Designing a minibinder against the DRBM domain of Rhizobium etli ribonuclease 3

A protein surface made of strands, loops and neighboring helices poses a mixed chemical problem. A partner must cover its nonpolar side chains, accommodate its charges, and compensate any backbone groups that it deprives of water. The target here, the double-stranded RNA-binding (DRBM) domain of ribonuclease 3 from Rhizobium etli, presented such a surface to an 89-residue minibinder.

Target sequence: DAKTELQEWSHAKFGVTPLYRVDERSGPDHDPRFKVTVEVAGIKPETGVERSKRAAEQVAATKMLEREGI

Starting binder sequence: MKEDFEEVLREVKRYALLYYKYRREEDPDEDIEEFAEDVVEMFLENRFEDRAREYFGPRADDPEFWEDYARRLYERVVEALREYRRRTQ

The two are predicted to dock like this:
Amino acid sequence: DAKTELQEWSHAKFGVTPLYRVDERSGPDHDPRFKVTVEVAGIKPETGVERSKRAAEQVAATKMLEREGI
Amino acid sequence: MKEDFEEVLREVKRYALLYYKYRREEDPDEDIEEFAEDVVEMFLENRFEDRAREYFGPRADDPEFWEDYARRLYERVVEALREYRRRTQ
Repeated sequence: DAKTELQEWSHAKFGVTPLYRVDERSGPDHDPRFKVTVEVAGIKPETGVERSKRAAEQVAATKMLEREGI
Repeated sequence: MKEDFEEVLREVKRYALLYYKYRREEDPDEDIEEFAEDVVEMFLENRFEDRAREYFGPRADDPEFWEDYARRLYERVVEALREYRRRTQ
């Protein structure tokens, strides 16, 4: 699970927990889209877009893990 | 209350200081007050999420409680960031 992996890495490397922020919610109520940014202190943020907040968080975490070579 | 304010403060101060170091490199003109407000808000949302009632009981449903709780953290975080900036300039 990408969020769990990022948490473990963030804690090991920086001693902090990743923070997620909902930047934008769009789309109709029955088909919403959430844009989420994940921040880990000391590195540039990443974003994810999905149909739920938690799914968007997983995408953002996956992108950050991939960018950082984890 | 089941949650110790000073423990939460210690955590958010640590996070804010680490983030501030990064933000100064990207934006040397970073507004400490705006930065601190953003970090405290984001930290509280992530720290407690849907489980705030477990930590604070029914008060977790009161917007005034959160405004006061966040303000108290914010004031202490601003103080810490300003001190850090002074020492490192």

All structures and binding outcomes were computed, with no experimental measurement behind them. Each mutant was made from the best design so far, called the reference, and compared with it. Mutations were carried forward only when a mutant became the new reference.

1. Y15E+M42L changed a tyrosine in the binder's first helix and a methionine in its second. Their original contacts were unknown, because the starting design could not be placed reliably on the target. I'd call the pair a winner for predicted binding, by a wide margin, and it became the reference. Binder E15 lay against target V16 and T17 and hydrogen-bonded to the T17 backbone, while binder L42 met target L19 and R21. A polar anchor and a nonpolar contact may together have settled the binder, but their contributions were not separated.

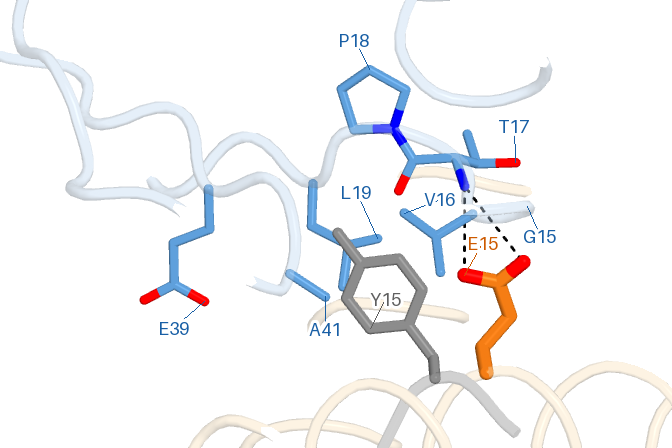
Y15E near target V16, T17 and P18, with the old side chain in gray, the new one in orange and target residues in blue. Each close-up shows one of several predicted models, with close polar atoms joined by dashes; only those that persist from model to model count as bonds in the text.

2. L42I moved the branch point of the second-helix leucine that touched target L19 and R21. As far as predicted binding went, the mutation was neutral, and the reference stood. Isoleucine reached the same two residues, suggesting that either aliphatic shape could cover this patch.

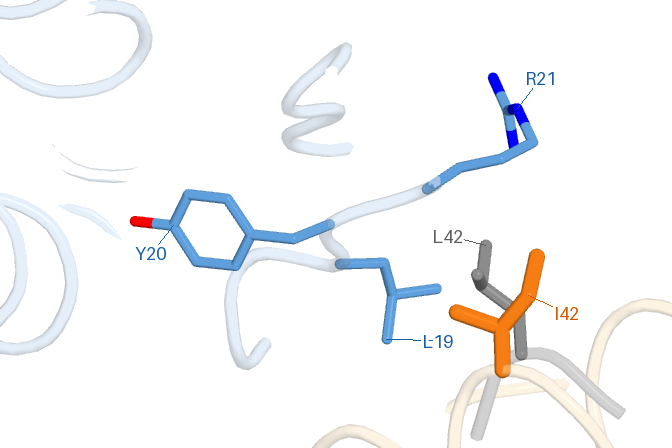
L42I beside target L19, Y20 and R21.

3. L18Y+Y19F altered neighbors in the first helix. Binder L18 had touched target V16; binder Y19 had contacted target V16, L19, E39, V40 and A41 and hydrogen-bonded to the backbone of T17 and E39. Put simply, the pair was predicted to make the binder stick far less tightly. No dependable bound arrangement remained. Removal of the hydrogen-bonding hydroxyl was a plausible cause, although crowding by the larger residue at position 18 could also have contributed.

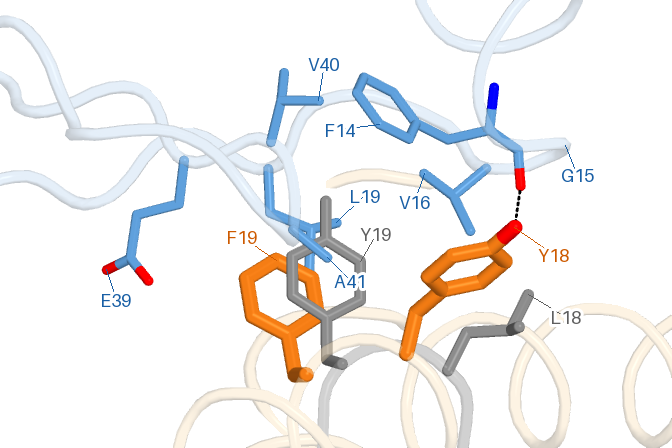
L18Y+Y19F among target F14, V16, L19, E39 and A41.

4. Y19W put an indole in place of the binder phenol that bridged the backbone of target T17 and E39. The outcome was a large loss of computed binding. The binder could no longer be positioned with confidence, leaving no contacts to inspect. Tryptophan, larger and with a differently placed donor, probably could not reproduce the tyrosine's geometry.

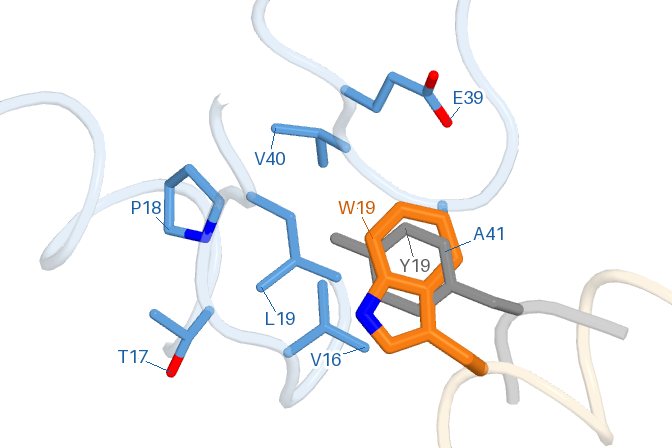
Y19W with target V16, T17, L19, E39 and A41.

5. L18V shortened the first-helix side chain that rested on target V16. As modeled, the mutation appeared to enhance binding, and it joined Y15E+M42L in the reference. Valine still touched V16, so the contacts did not explain the gain. A compact residue may simply have fitted more comfortably against this target loop.

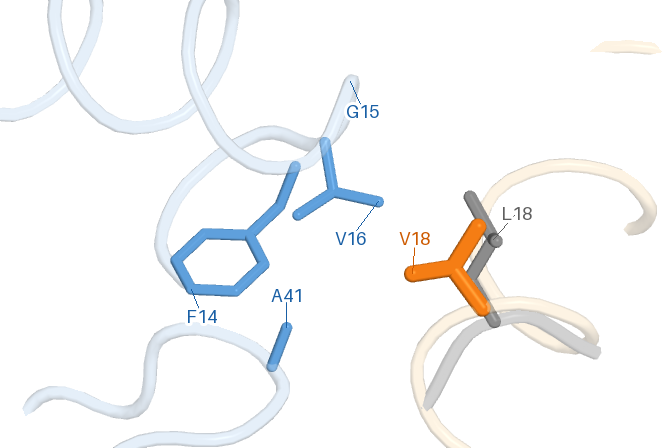
L18V near target F14, G15, V16 and A41.

6. L42I+N46L changed the second helix, where L42 had touched target L19 and R21, and N46 had touched target L19 and hydrogen-bonded to the backbone of target Y20. I'd call this pair a heavy loser for predicted binding. It yielded no reliable complex. Since L42I alone had been tolerated in the previous reference, suspicion fell on N46L, which exchanged an amide for a similarly sized group unable to form hydrogen bonds.

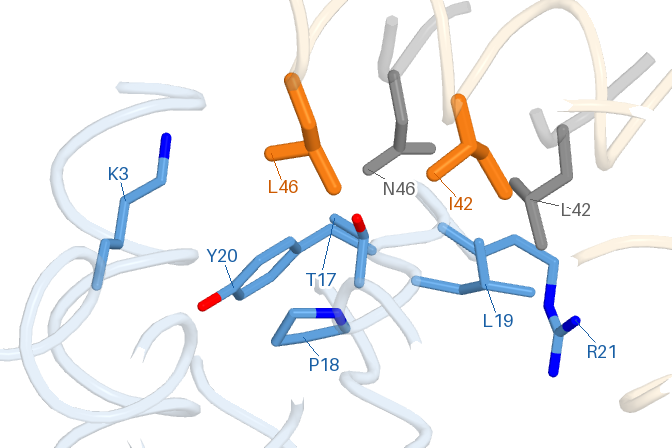
L42I+N46L alongside target T17, L19, Y20 and R21.

7. E49D shortened an acidic binder loop residue that sat near the like charge of target E57. For binding the target, the mutation was computed to be neutral, and it was not kept. Aspartate formed salt bridges with target K53 and R54. Such pairs may have earned little because charges at a surface are already well stabilized by water.

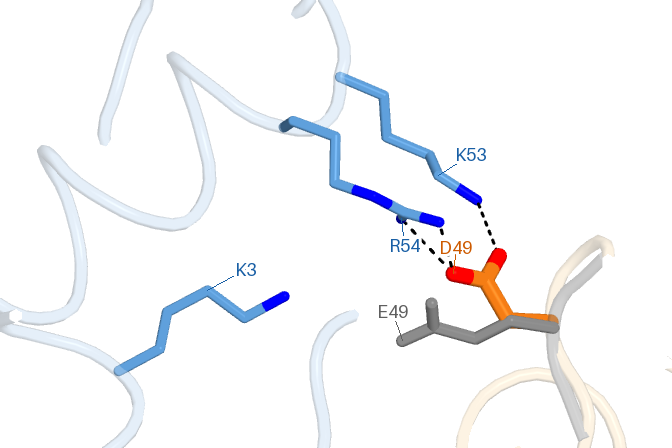
E49D with target K3, K53 and R54.

8. R14H+N46A replaced two binder residues that hydrogen-bonded to the target backbone: R14, in the first helix, to G15, and N46 to Y20. The asparagine had also touched target L19. Put simply, this mutant was expected to stick less tightly. Histidine preserved the G15 bond, whereas alanine lost the Y20 bond and only grazed target T17 and P18. Binder E45 and E49 gained salt bridges to target K53 and K3, respectively, and binder R23 approached the like charge of target R21. The missing amide was the likelier cause, though neither mutation was tested alone.

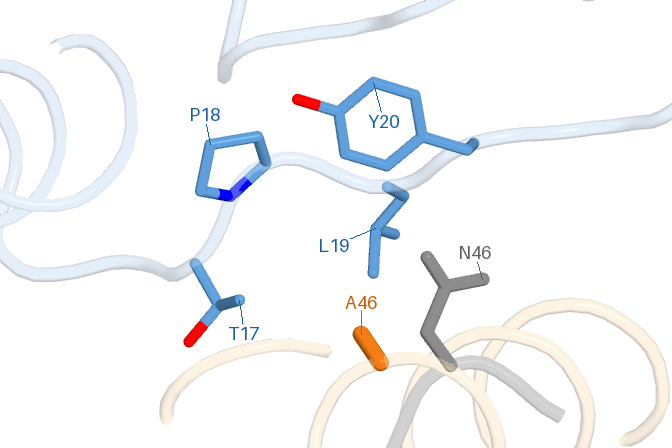
N46A beside target T17, P18, L19 and Y20.

9. V39F enlarged a second-helix valine that had scarcely reached target L19. The outcome was a predicted gain in binding, and the mutation entered the reference. The phenyl ring packed against that leucine, probably burying nonpolar surface that valine had left open. The gain came despite the loss of a salt bridge between binder R23 and target E39.

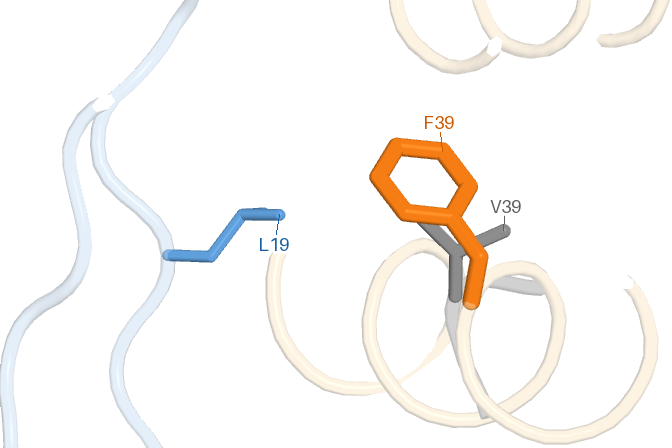
V39F next to target L19.

10. D38N removed the charge from a second-helix aspartate that formed a salt bridge with target R21. In the model, this appeared to leave binding unaffected, and the reference retained aspartate. Asparagine made no persistent contact with the target, which suggested that the ion pair had contributed little net stability.

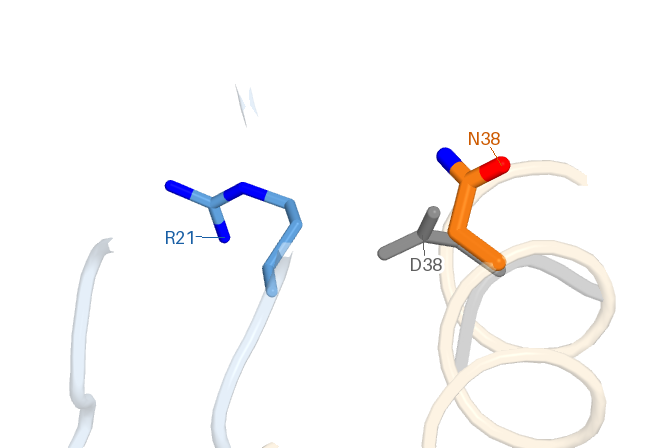
D38N next to target R21.

11. N46R introduced a long cation where the binder's asparagine now touched target L19 and Y20 and bonded to the Y20 backbone. I'd call it a loser for modeled binding. Arginine contacted target T17 and L19 and bonded to the T17 backbone instead. Binder E15 lost its hydrogen bonds to T17, and binder L42 lost contact with target L19. The longer side chain seemed to have found a new partner at the expense of existing interactions.

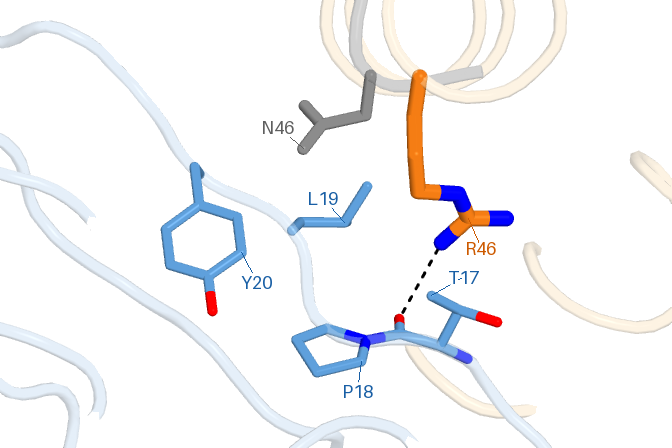
N46R near target T17, P18, L19 and Y20.

12. N46W placed a bulky aromatic group at the same binder position, replacing the amide bonded to target Y20. As far as predicted binding went, it was severely detrimental. Tryptophan rested against target T17 alone, without the backbone bond or the packing on L19 and Y20. The rigid ring was probably unable to use the space that asparagine had occupied.

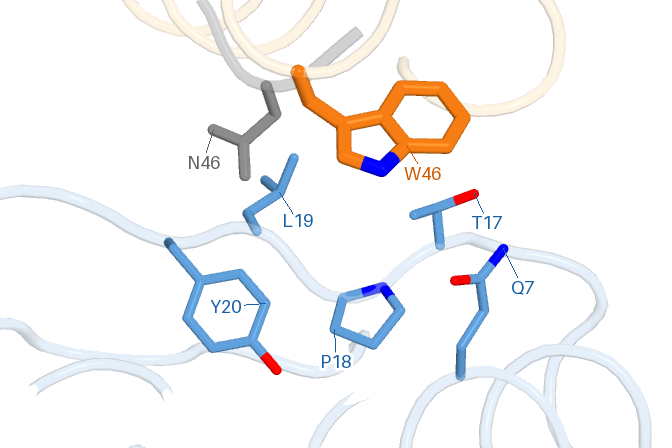
N46W among target Q7, T17, P18, L19 and Y20.

13. Y19W was made again, now in a reference carrying L18V+V39F, where the tyrosine still bridged the backbone of target T17 and E39. Put simply, the binder was predicted to hold the target less tightly. Tryptophan kept contact with target L19, E39, V40 and A41, but lost V16 and both backbone hydrogen bonds; binder N46 also stopped packing against target Y20. Aromatic surface alone was apparently an incomplete substitute for the phenol.

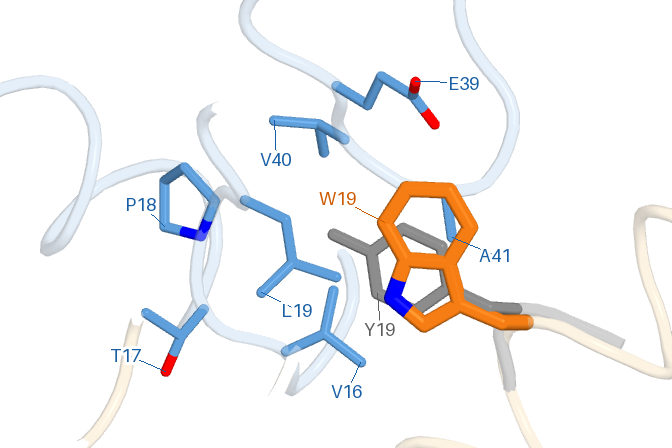
Y19W surrounded by target V16, T17, L19, E39, V40 and A41.

14. Y19I+L42M replaced the bridging tyrosine and restored the original methionine where the binder's leucine had touched target L19 and R21. The computed outcome was a steep loss of binding. Isoleucine reached only target A41, methionine touched only target L19, and the salt bridge from binder D38 to target R21 disappeared. Loss of the tyrosine's network probably mattered, but both positions gave up contacts and the blame could not be divided.

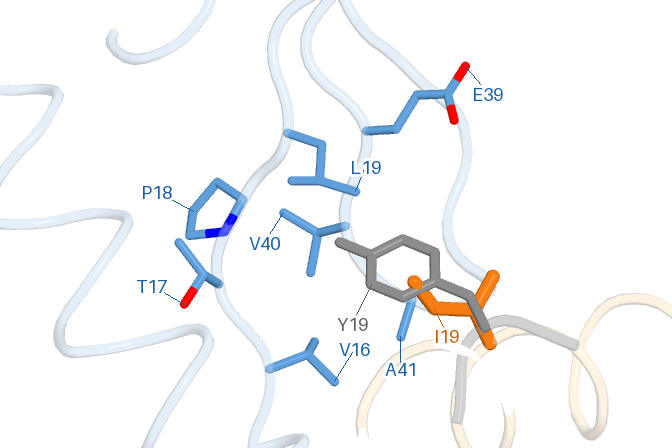
Y19I with target V16, T17, L19, E39 and A41.

15. Y19R substituted a flexible, charged donor for the binder ring that lay among target V16, L19, E39, V40 and A41. When modeled, it appeared to impair binding. Arginine retained contact with V16, L19 and A41 and bonded to the backbone of target T17, but no longer engaged E39 or V40. It seemed to supply only one side of the tyrosine's bridge.

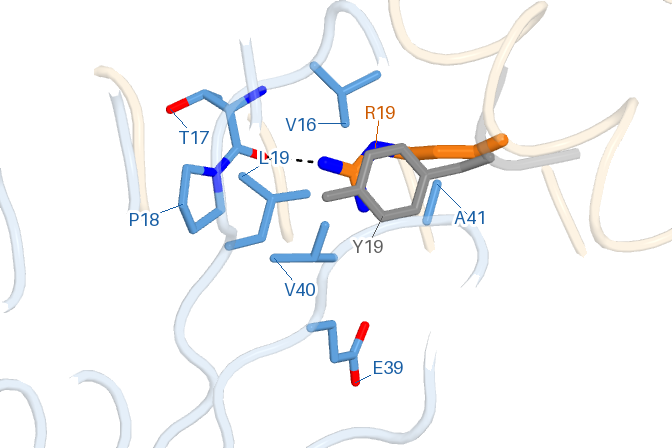
Y19R near target V16, T17, L19, E39, V40 and A41.

16. N46F exchanged the binder amide that contacted target L19 and Y20 for a phenyl ring. I'd call this mutation a predicted loser for binding. Phenylalanine lay against target T17 and Y20, but gave up L19 and could not bond to the Y20 backbone. A new hydrogen bond from binder Y19 to the backbone of target A41 apparently did not compensate.

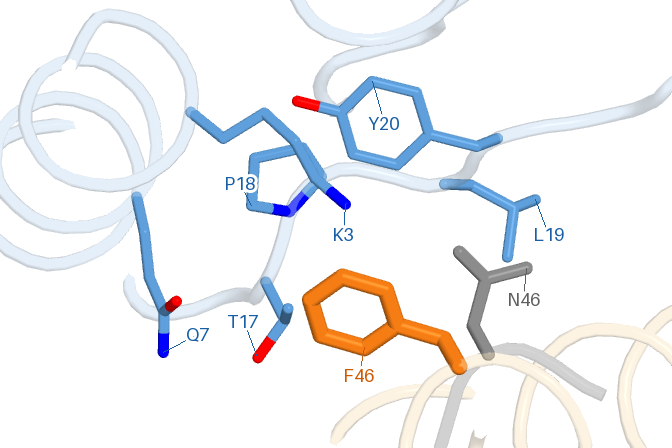
N46F with target K3, Q7, T17, L19 and Y20.

17. Y19L put an aliphatic side chain in place of the binder tyrosine that linked target T17 and E39. In terms of expected binding, it was strongly detrimental. Leucine touched only target A41 and made neither backbone bond. It probably lacked both the reach and the polar tip that this position called for.

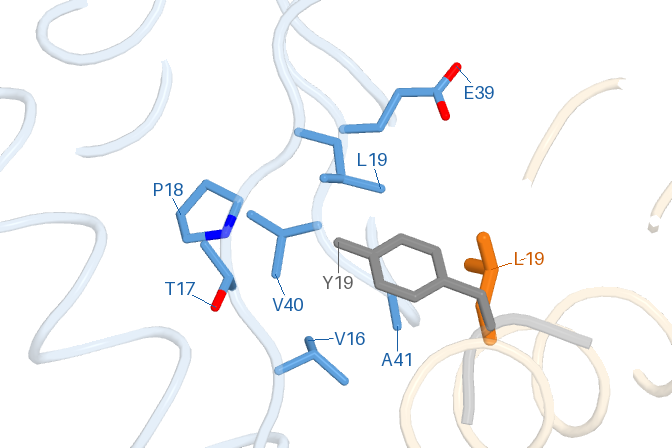
Y19L among target V16, T17, L19, E39 and A41.

18. Y22P replaced a first-helix tyrosine that lay over target F14, A41 and G42. The outcome was no real change in predicted binding, and the tyrosine stayed. Proline touched only G42, and binder E15 lost a hydrogen bond to target T17. The contacts did not explain this tolerance; perhaps the ring was peripheral, and proline did little harm so late in the helix.

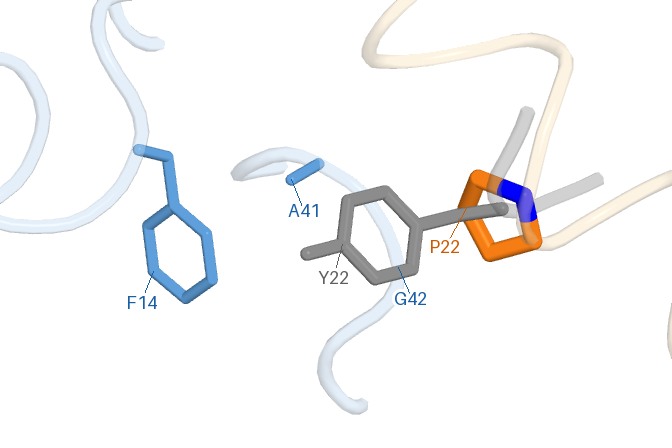
Y22P beside target F14, A41 and G42.

The best design was mutant 9, carrying Y15E+L18V+V39F+M42L. It had a confidently modeled interface and was predicted to bind far better than the starting design.

Final binder sequence: MKEDFEEVLREVKREALVYYKYRREEDPDEDIEEFAEDFVELFLENRFEDRAREYFGPRADDPEFWEDYARRLYERVVEALREYRRRTQ

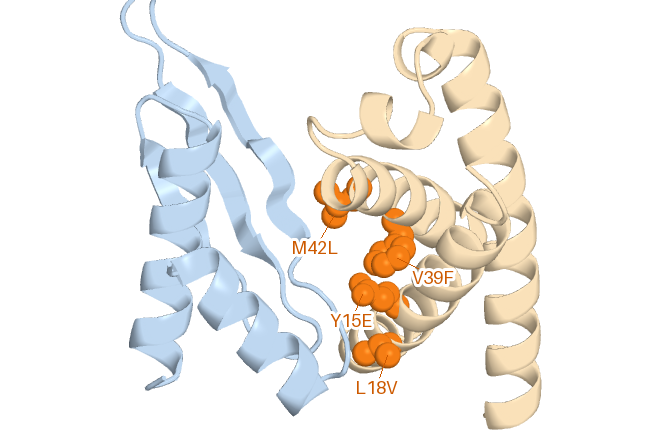
The whole final complex, with the target in pale blue, the binder in pale orange and the side chains that differ from the start as orange spheres.

The predictions favored a binder that hydrogen-bonded to the target backbone while covering the nonpolar surface around target V16 and L19. Two binder positions were especially demanding. Position 19 was best served by tyrosine, whose ring packed broadly while its hydroxyl linked target T17 and E39. Position 46 was best served by asparagine, a short amide that reached the backbone of target Y20. Every mutant that replaced either was predicted to bind less well, whether the substitute was aliphatic, aromatic or positively charged.

Around these anchors, the predictions favored a compact valine at binder position 18 against target V16, phenylalanine at 39 against target L19, and leucine or isoleucine at 42 across target L19 and R21. Glutamate at binder position 15 added hydrogen bonds to target T17, although its benefit was never separated from that of M42L. The ring at binder position 22 and the salt bridges at 38 and 49 made little computed difference. The exchange to avoid was giving up a backbone hydrogen bond at either anchor for more bulk, more hydrophobicity or an extra charge.